# Designing a minibinder for Methylobacterium Hpt protein

How can a small protein grip a helical surface where oily side chains lie among charges of both signs? It must cover the leucines and valine while finding partners for nearby arginines and aspartates. That is the problem posed by this site on Hpt protein from Methylobacterium. All structures and outcomes here are computed, and none has been measured experimentally.

Target sequence: MADDPTALRDEDARITALPIHDERKYADTLDLVGEATAKRLLGRLIDQLQAAFQGDEDRAVIAREAHALISTSGLLGCDRLSELCRDLEEAAKAGLDLRGRLCTARRTRDLTAAALLALRD

Starting binder, 89 residues: MDREELRELAREYGFDPDELRAILREVRRRLEREPNIPDEYKERLNEYLRAGDEAIDFAAVVDFIQELVAFRREDRRERRRRRRRRRRR

In silico complex, binder last:
């Protein structure tokens, strides 16, 4: 089989075990940087997510966008997105097929943005 | 994509240098009251605060803050474990 559904299910299971948003990790960041700064970081991350992985982007752009999201999303407790972006960057650099990974990243981007918007309000 | 296009994309989705410095100053203020923070972290933080606008890198600053958060979380866990062990004595 050209596409192995078992391998795709295994990767999905690993990724979906990570939280969309880890509230305790976010609280630790808030304690260090302060509430006003944490909300600004959330807002900037939300704007970044709304712009990321748009349209017919080439591999270099995808890898750079994924790279830029790894640390910020992890800092704010978005571990699922952070790990997806790490895997996506690695796959882009390795010349692997990105279609499934990019689809998953876009879905997770949207779930993450929704979770962060709830915190900002 | 050329260098100018990459810089424009980074500016659209990142913090400007003044915002990064404000964040780092607040972090510095909080760390001044934490005796367990190694001096190396305080030195690295001050290096970022001295950096010029083109040298201050959003991704590097965010990575550094995440490293500090991770250290503080582990340090707090270790201190709680030590206090529990002392109470059992």
């Amino acid at each position: 089989m050209a596409d192995d559904p078992t391998a795709l299910r295994d990767e999905d299971a690993r990724i979906t075990a990570l939280p969309i948003h880890d509230e305790r990790k976010y609280a630790d960041t808030l304690d260090l940087v302060g509430e006003a700064t944490a909300k600004r970081l959330l807002g900037r991350l939300i704007d970044q997510l709304q712009a990321a992985f748009q349209g017919d982007e080439d591999r270099a752009v995808i890898a750079r966008e994924a790279h830029a999201l790894i640390s910020t999303s992890g800092l704010l407790g978005c571990d699922r997105l952070s790990e997806l972006c790490r895997d996506l960057e690695e796959a882009a650099k390795a010349g692997l097929d990105l279609r499934g990974r990019l689809c998953t990243a876009r879905r997770t981007r949207d779930l993450t943005a929704a979770a962060l918007l709830a915190l900002r309000d | 994509m050329d260098r100018e296009e990459l810089r424009e994309l980074a500016r659209e989705y990142g913090f400007d240098p003044d915002e990064l410095r404000a964040i780092l100053r607040e972090v510095r203020r909080r760390l001044e009251r934490e005796p367990n923070i190694p001096d190396e972290y305080k030195e690295r933080l001050n290096e970022y605060l001295r950096a010029g606008d083109e040298a201050i890198d959003f991704a590097a600053v965010v990575d550094f803050i995440q490293e500090l958060v991770a250290f503080r979380r582990e340090d707090r866990r270790e201190r709680r474990r030590r206090r529990r062990r002392r109470r059992r004595r």

Each mutant makes several replacements in the best binder so far, called the template, so single effects can only be inferred. Residues belong to the binder unless marked as the target's.

1. What follows from changing phenylalanine 15 to asparagine, glutamate 19 to isoleucine, valine 69 to alanine and arginine 72 to histidine? The mutant is expected to be a much weaker binder. It cannot be placed reliably, but it removes the charges that pair Glu19 with target Arg40 and Arg44, and Arg72 with target Asp31, a plausible cost.

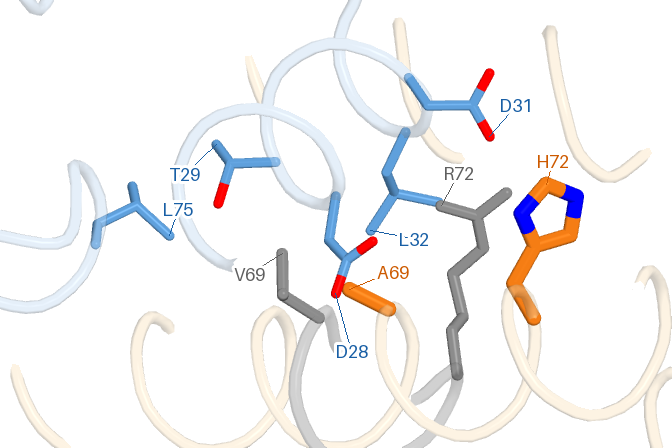
Valine 69 to alanine and arginine 72 to histidine near target Asp28, Asp31 and Leu32, with old side chains gray, new ones orange and target residues blue. Dashes in these pictures mark polar contacts in a single prediction; the text counts only contacts that most of the models share.

2. What about phenylalanine 15 to tyrosine, isoleucine 23 to phenylalanine, tyrosine 48 to phenylalanine and valine 62 to isoleucine? These are expected to reduce affinity. Tyr15 loses target Arg40, Phe23 adds target Val33, and Ile62 still meets target Ser71 and Leu75. Such modest shifts leave the decline unexplained.

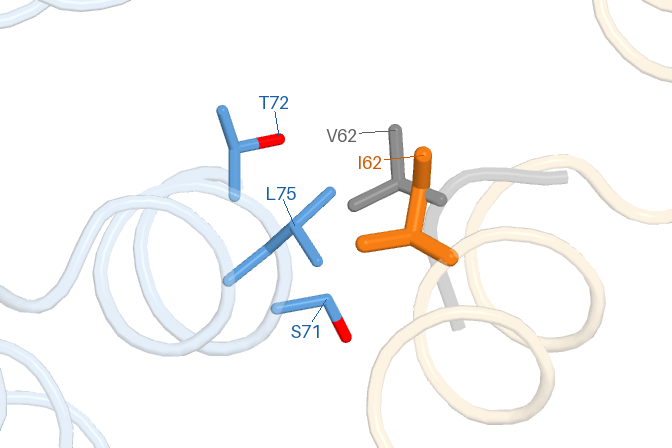
Valine 62 to isoleucine beside target Ser71, Thr72 and Leu75.

3. How does the binder fare with leucine 9 to valine, tyrosine 13 to leucine, isoleucine 65 to asparagine and arginine 80 to threonine? It comes out far behind in the prediction. Val9 and Leu13 settle against target Arg64 and Gln48 respectively, but polar Asn65 only grazes target Leu75, which isoleucine covers. Losing that hydrophobic contact probably matters.

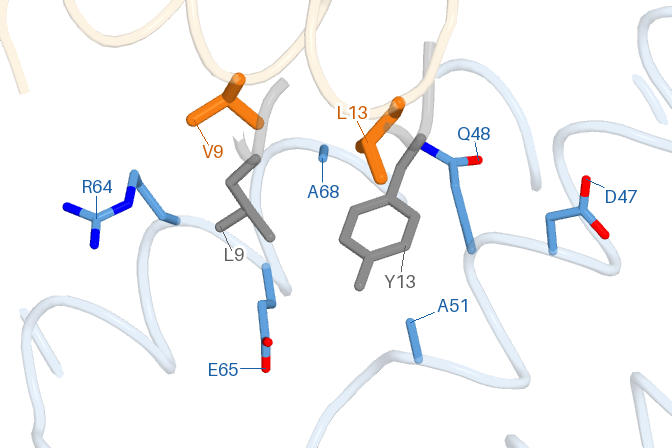
Tyrosine 13 to leucine and leucine 9 to valine near target Gln48 and Arg64.

4. What comes of glutamate 19 to valine, isoleucine 23 to asparagine and arginine 76 to lysine? Predicted affinity drops sharply. Asn23 gains hydrogen bonds to target Thr37 and Arg40, and Lys76 stays paired with target Asp28. Uncharged Val19, however, gives up the salt bridges to target Arg40 and Arg44, which may outweigh the gains.

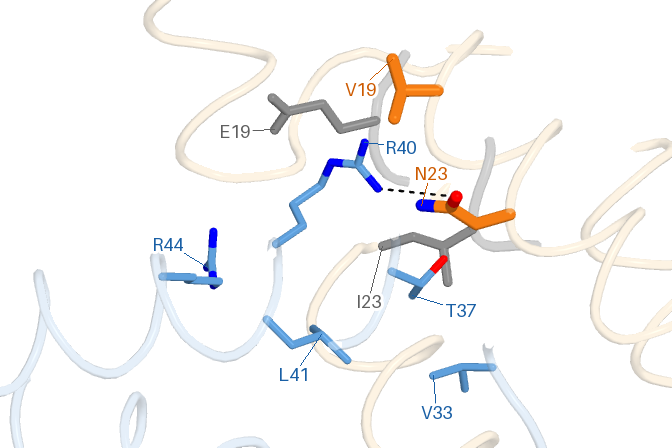
Isoleucine 23 to asparagine and glutamate 19 to valine near target Thr37, Arg40 and Arg44.

5. And leucine 9 to serine, tyrosine 13 to phenylalanine and leucine 68 to serine? A weaker binder is expected. Phe13 rests against target Gln48 and Ala68, but small, polar Ser68 hardly reaches target Leu32, probably leaving it less well buried than leucine does.

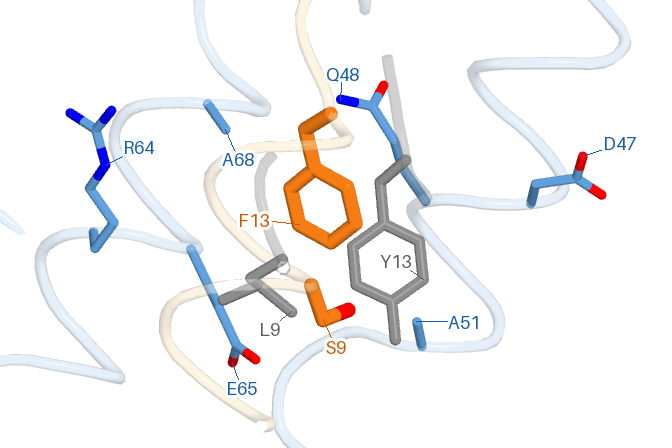
Tyrosine 13 to phenylalanine and leucine 9 to serine near target Gln48, Arg64 and Ala68.

6. Where do glycine 14 to alanine, arginine 30 to phenylalanine, leucine 31 to phenylalanine and arginine 73 to serine lead? The mutant falls behind in the prediction. Phe30 cannot make arginine's hydrogen bonds to the target backbone at Asp31 and Leu32. Phe31 leaves target Leu32, and Ser73 forfeits the salt bridge to target Asp28. Any of these could contribute.

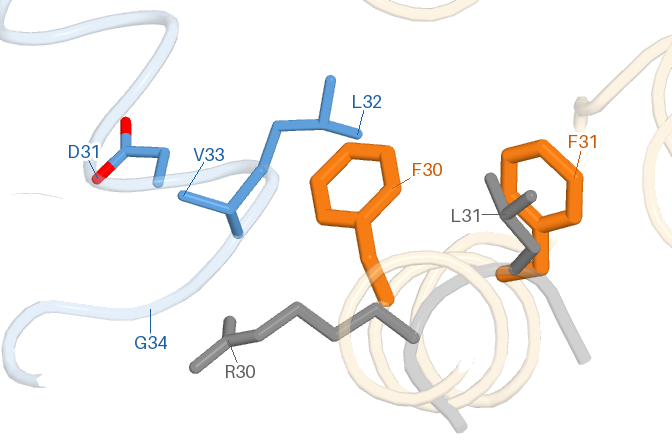
Arginine 30 and leucine 31, each changed to phenylalanine, near target Asp31 and Leu32.

7. What is the effect of valine 27 to lysine, leucine 31 to methionine and valine 62 to tyrosine? They are expected to reduce affinity greatly, and no dependable complex emerges. Lysine may bring an unwelcome charge to target Leu32 and Val33, while tyrosine may crowd target Ser71 and Leu75.

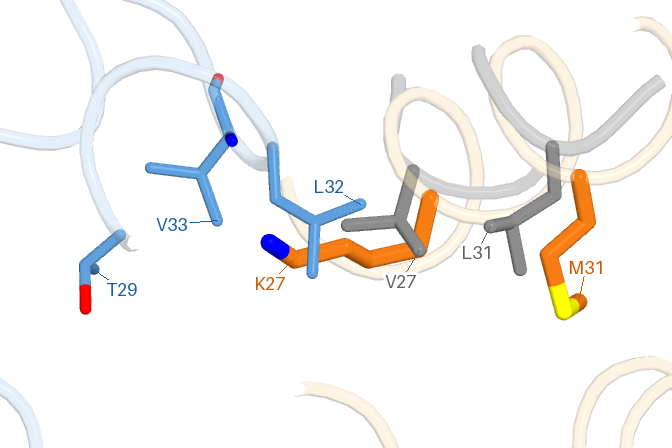
Valine 27 to lysine and leucine 31 to methionine, overlaid on the template's pose near target Leu32 and Val33.

8. How about leucine 31 to tyrosine, phenylalanine 58 to tyrosine and valine 69 to leucine? This mutant trails by a wide margin in the prediction. The new side chains keep their predecessors' partners, yet Leu68 loses target Leu32 and Val27 loses target Val33. Added bulk perhaps disturbs the neighbors' fit.

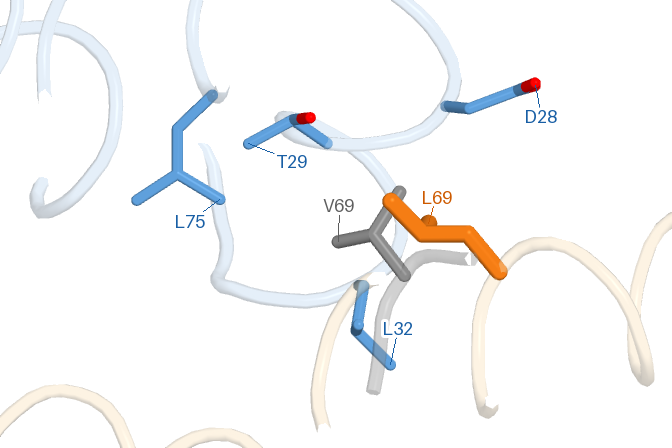
Valine 69 to leucine beside target Asp28, Thr29 and Leu32.

9. What happens with alanine 22 to glutamate, valine 27 to alanine and valine 62 to alanine? They are expected to enhance affinity, and this mutant becomes the template. Glu22 has no steady partner. Ala27 keeps only target Leu32 and Ala62 only target Ser71, but Glu26 and Ile65 now reach target Val33, and Phe58 meets target Thr72. Smaller side chains may let the helices sit closer.

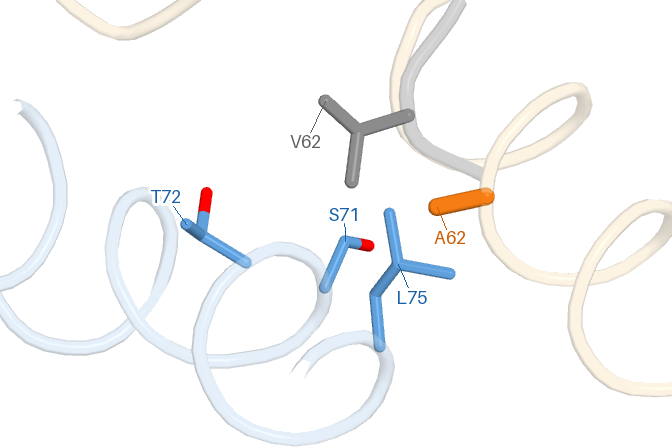
Valine 62 to alanine beside target Ser71, Thr72 and Leu75.

10. How does the new template respond to tyrosine 13 to isoleucine, phenylalanine 15 to leucine, phenylalanine 58 to tyrosine and leucine 68 to histidine? Much weaker binding is expected, with the orientation left uncertain. In the template, Tyr13 makes a backbone hydrogen bond to target Gln48 and Leu68 covers target Leu32. The more polar histidine may suit that leucine poorly.

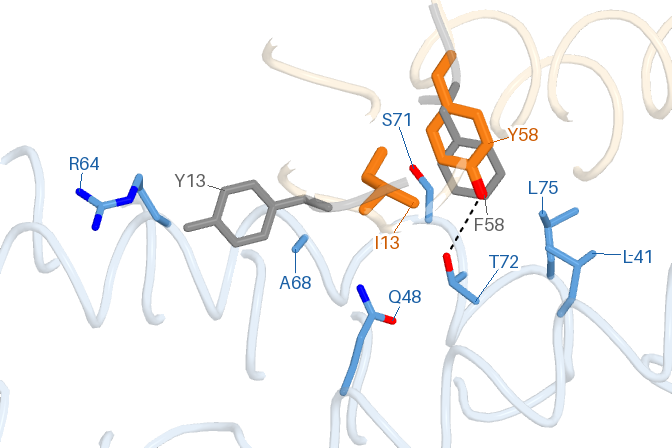
Tyrosine 13 to isoleucine and phenylalanine 58 to tyrosine near target Leu41, Gln48 and Ser71.

11. What about phenylalanine 15 to methionine, glutamate 19 to tyrosine, isoleucine 23 to phenylalanine and arginine 72 to asparagine? The prediction puts this mutant far behind. Its new contacts cannot be trusted, but as in the first mutant, the charges facing target Arg44 and Asp31 disappear together.

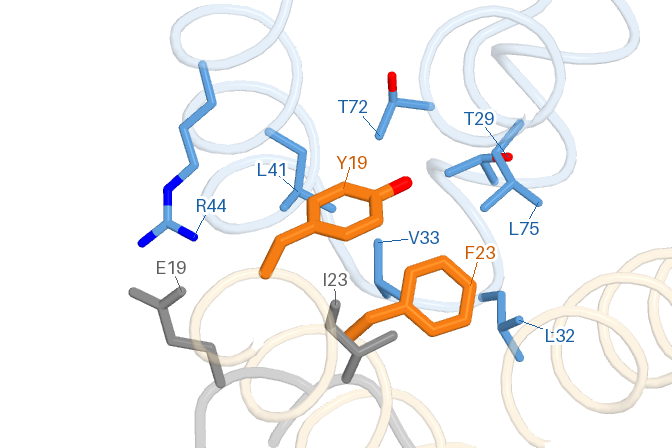
Isoleucine 23 to phenylalanine and glutamate 19 to tyrosine near target Val33, Leu41 and Arg44.

12. What results from tyrosine 13 to arginine, phenylalanine 15 to asparagine, asparagine 46 to aspartate and valine 69 to alanine? Expected affinity falls. Arg13 loses target Gln48, and Asn15 leaves target Leu41 and only brushes target Arg44. Both Ala69 and the unchanged Leu31 lose target Leu32, suggesting a thinner hydrophobic seal.

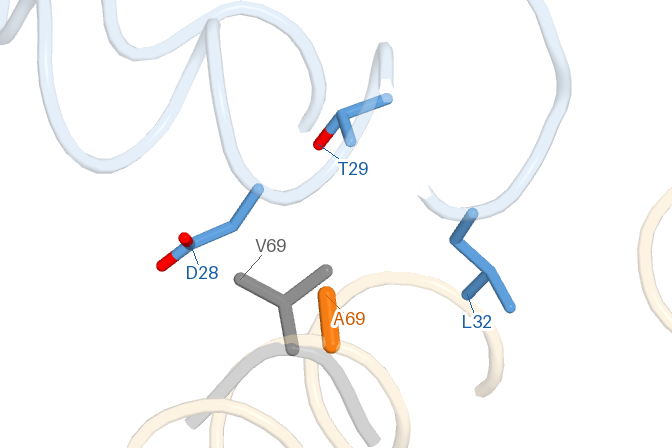
Valine 69 to alanine beside target Asp28, Thr29 and Leu32.

13. And glutamate 19 to arginine, arginine 30 to glutamine, phenylalanine 58 to leucine and isoleucine 65 to glycine? A far weaker binder is expected, with no credible placement. Arg19 would probably repel target Arg44. Glycine removes the side chain that touches target Leu32, Val33 and Leu75, and may also loosen its own helix.

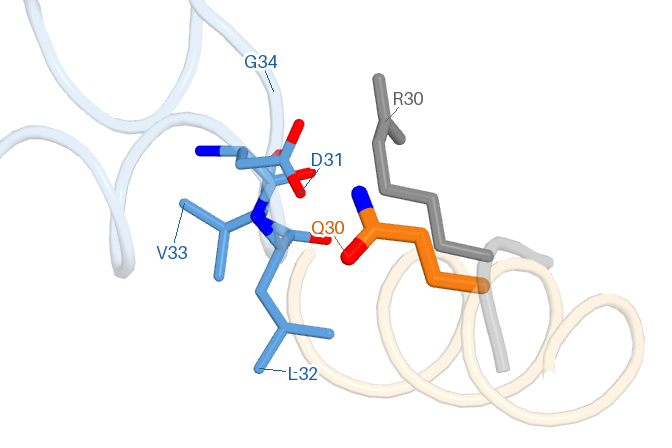
Arginine 30 to glutamine, overlaid on the template's pose near target Asp31 and Leu32.

14. What do phenylalanine 15 to glutamine, phenylalanine 58 to tyrosine, valine 69 to arginine and arginine 73 to aspartate do? They are expected to reduce affinity. Arg69 gains hydrogen bonds to target Thr29, Gly74 and Leu75, but leaves target Leu32 and approaches the positive target Lys25. Asp73 pairs with target Arg24 but faces the negative target Asp28. Repulsion may offset the new bonds.

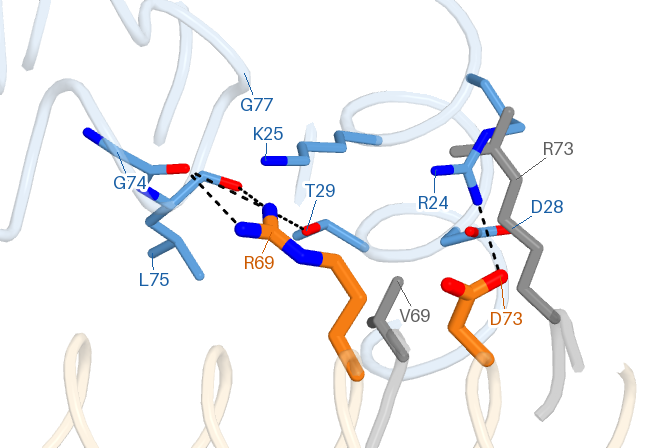
Valine 69 to arginine and arginine 73 to aspartate near target Arg24, Lys25 and Asp28.

15. How do tyrosine 13 to leucine, alanine 59 to valine and arginine 72 to lysine compare? The mutant comes out behind in the prediction. Leu13 trades a backbone hydrogen bond for packing against target Gln48 and Ala68, and Val59 only skims the surface. Lys72 keeps the charge yet loses target Asp31 and Leu32, suggesting that arginine's reach and shape matter.

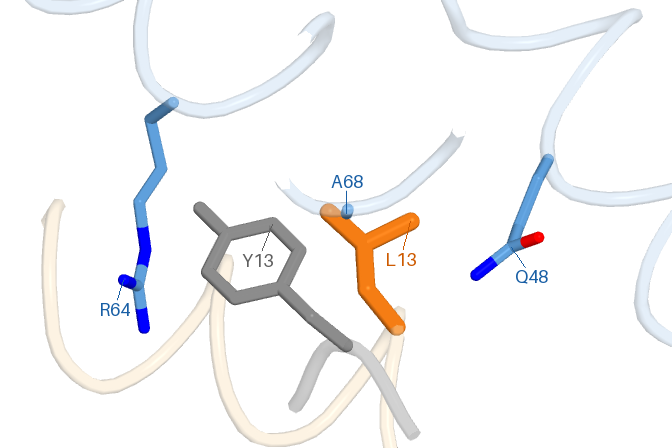
Tyrosine 13 to leucine near target Gln48, Arg64 and Ala68.

16. What follows from phenylalanine 15 to glutamate, isoleucine 23 to leucine, phenylalanine 58 to tyrosine and alanine 59 to arginine? The mutant is expected to be a stronger binder, and its replacements are kept. Glu15 loses target Leu41 and Arg44, but Leu23 extends from target Thr37 to Val33 and Leu41, and Tyr58 hydrogen-bonds to target Arg44. Arg59 bonds with target His67 and Glu89, despite the nearby positive target Arg86. Glu22 now engages target Thr37 and Arg40. Tyr58 also appears in three losing mutants, so the combination probably matters.

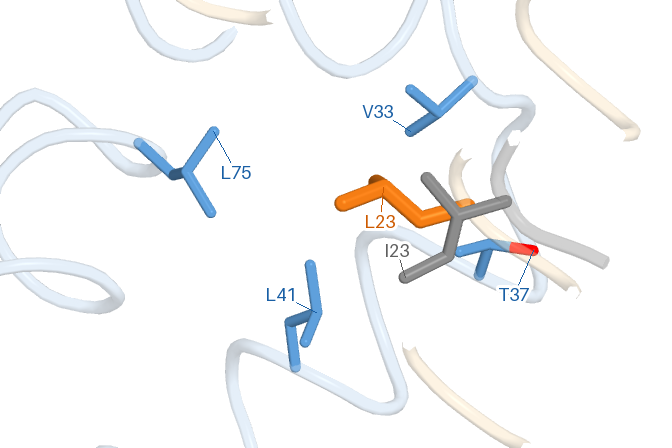
Isoleucine 23 to leucine beside target Val33, Thr37 and Leu41.

The best design overall is mutant 16, which also carries the replacements of mutant 9 and has a confidently predicted interface.

Final sequence: MDREELRELAREYGEDPDELRELLREARRRLEREPNIPDEYKERLNEYLRAGDEAIDYRAVADFIQELVAFRREDRRERRRRRRRRRRR

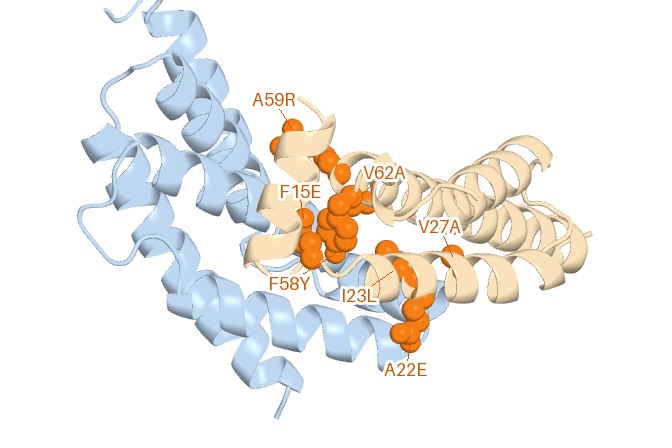
The final complex, with the target pale blue, the binder pale orange and side chains that differ from the start as orange spheres.

What does this target want from a binder? The predictions favor a hydrophobic center supplied by the second and fourth helices. Leu23, Leu31, Ile65 and Leu68 cover target Leu32, Val33, Leu41 and Leu75, with Val69 alongside and compact alanines at 27 and 62.

Around that center, they favor matched polar partners. Glu19 and Glu22 face target Arg44 and Arg40, and Tyr58 offers Arg44 a hydrogen bond. Arg72, Arg73 and Arg76 serve target Asp28 and Asp31, while Arg30 holds the target backbone. Arg59 and Asp63 pair with target Glu89 and Arg86.

The predictions disfavor mutants that lose the acid at 19 or the arginine at 72, put polar residues at 65 or 68, or add bulk at 31, 62 or 69. Because no replacement is tested alone, these preferences remain inferences from combinations.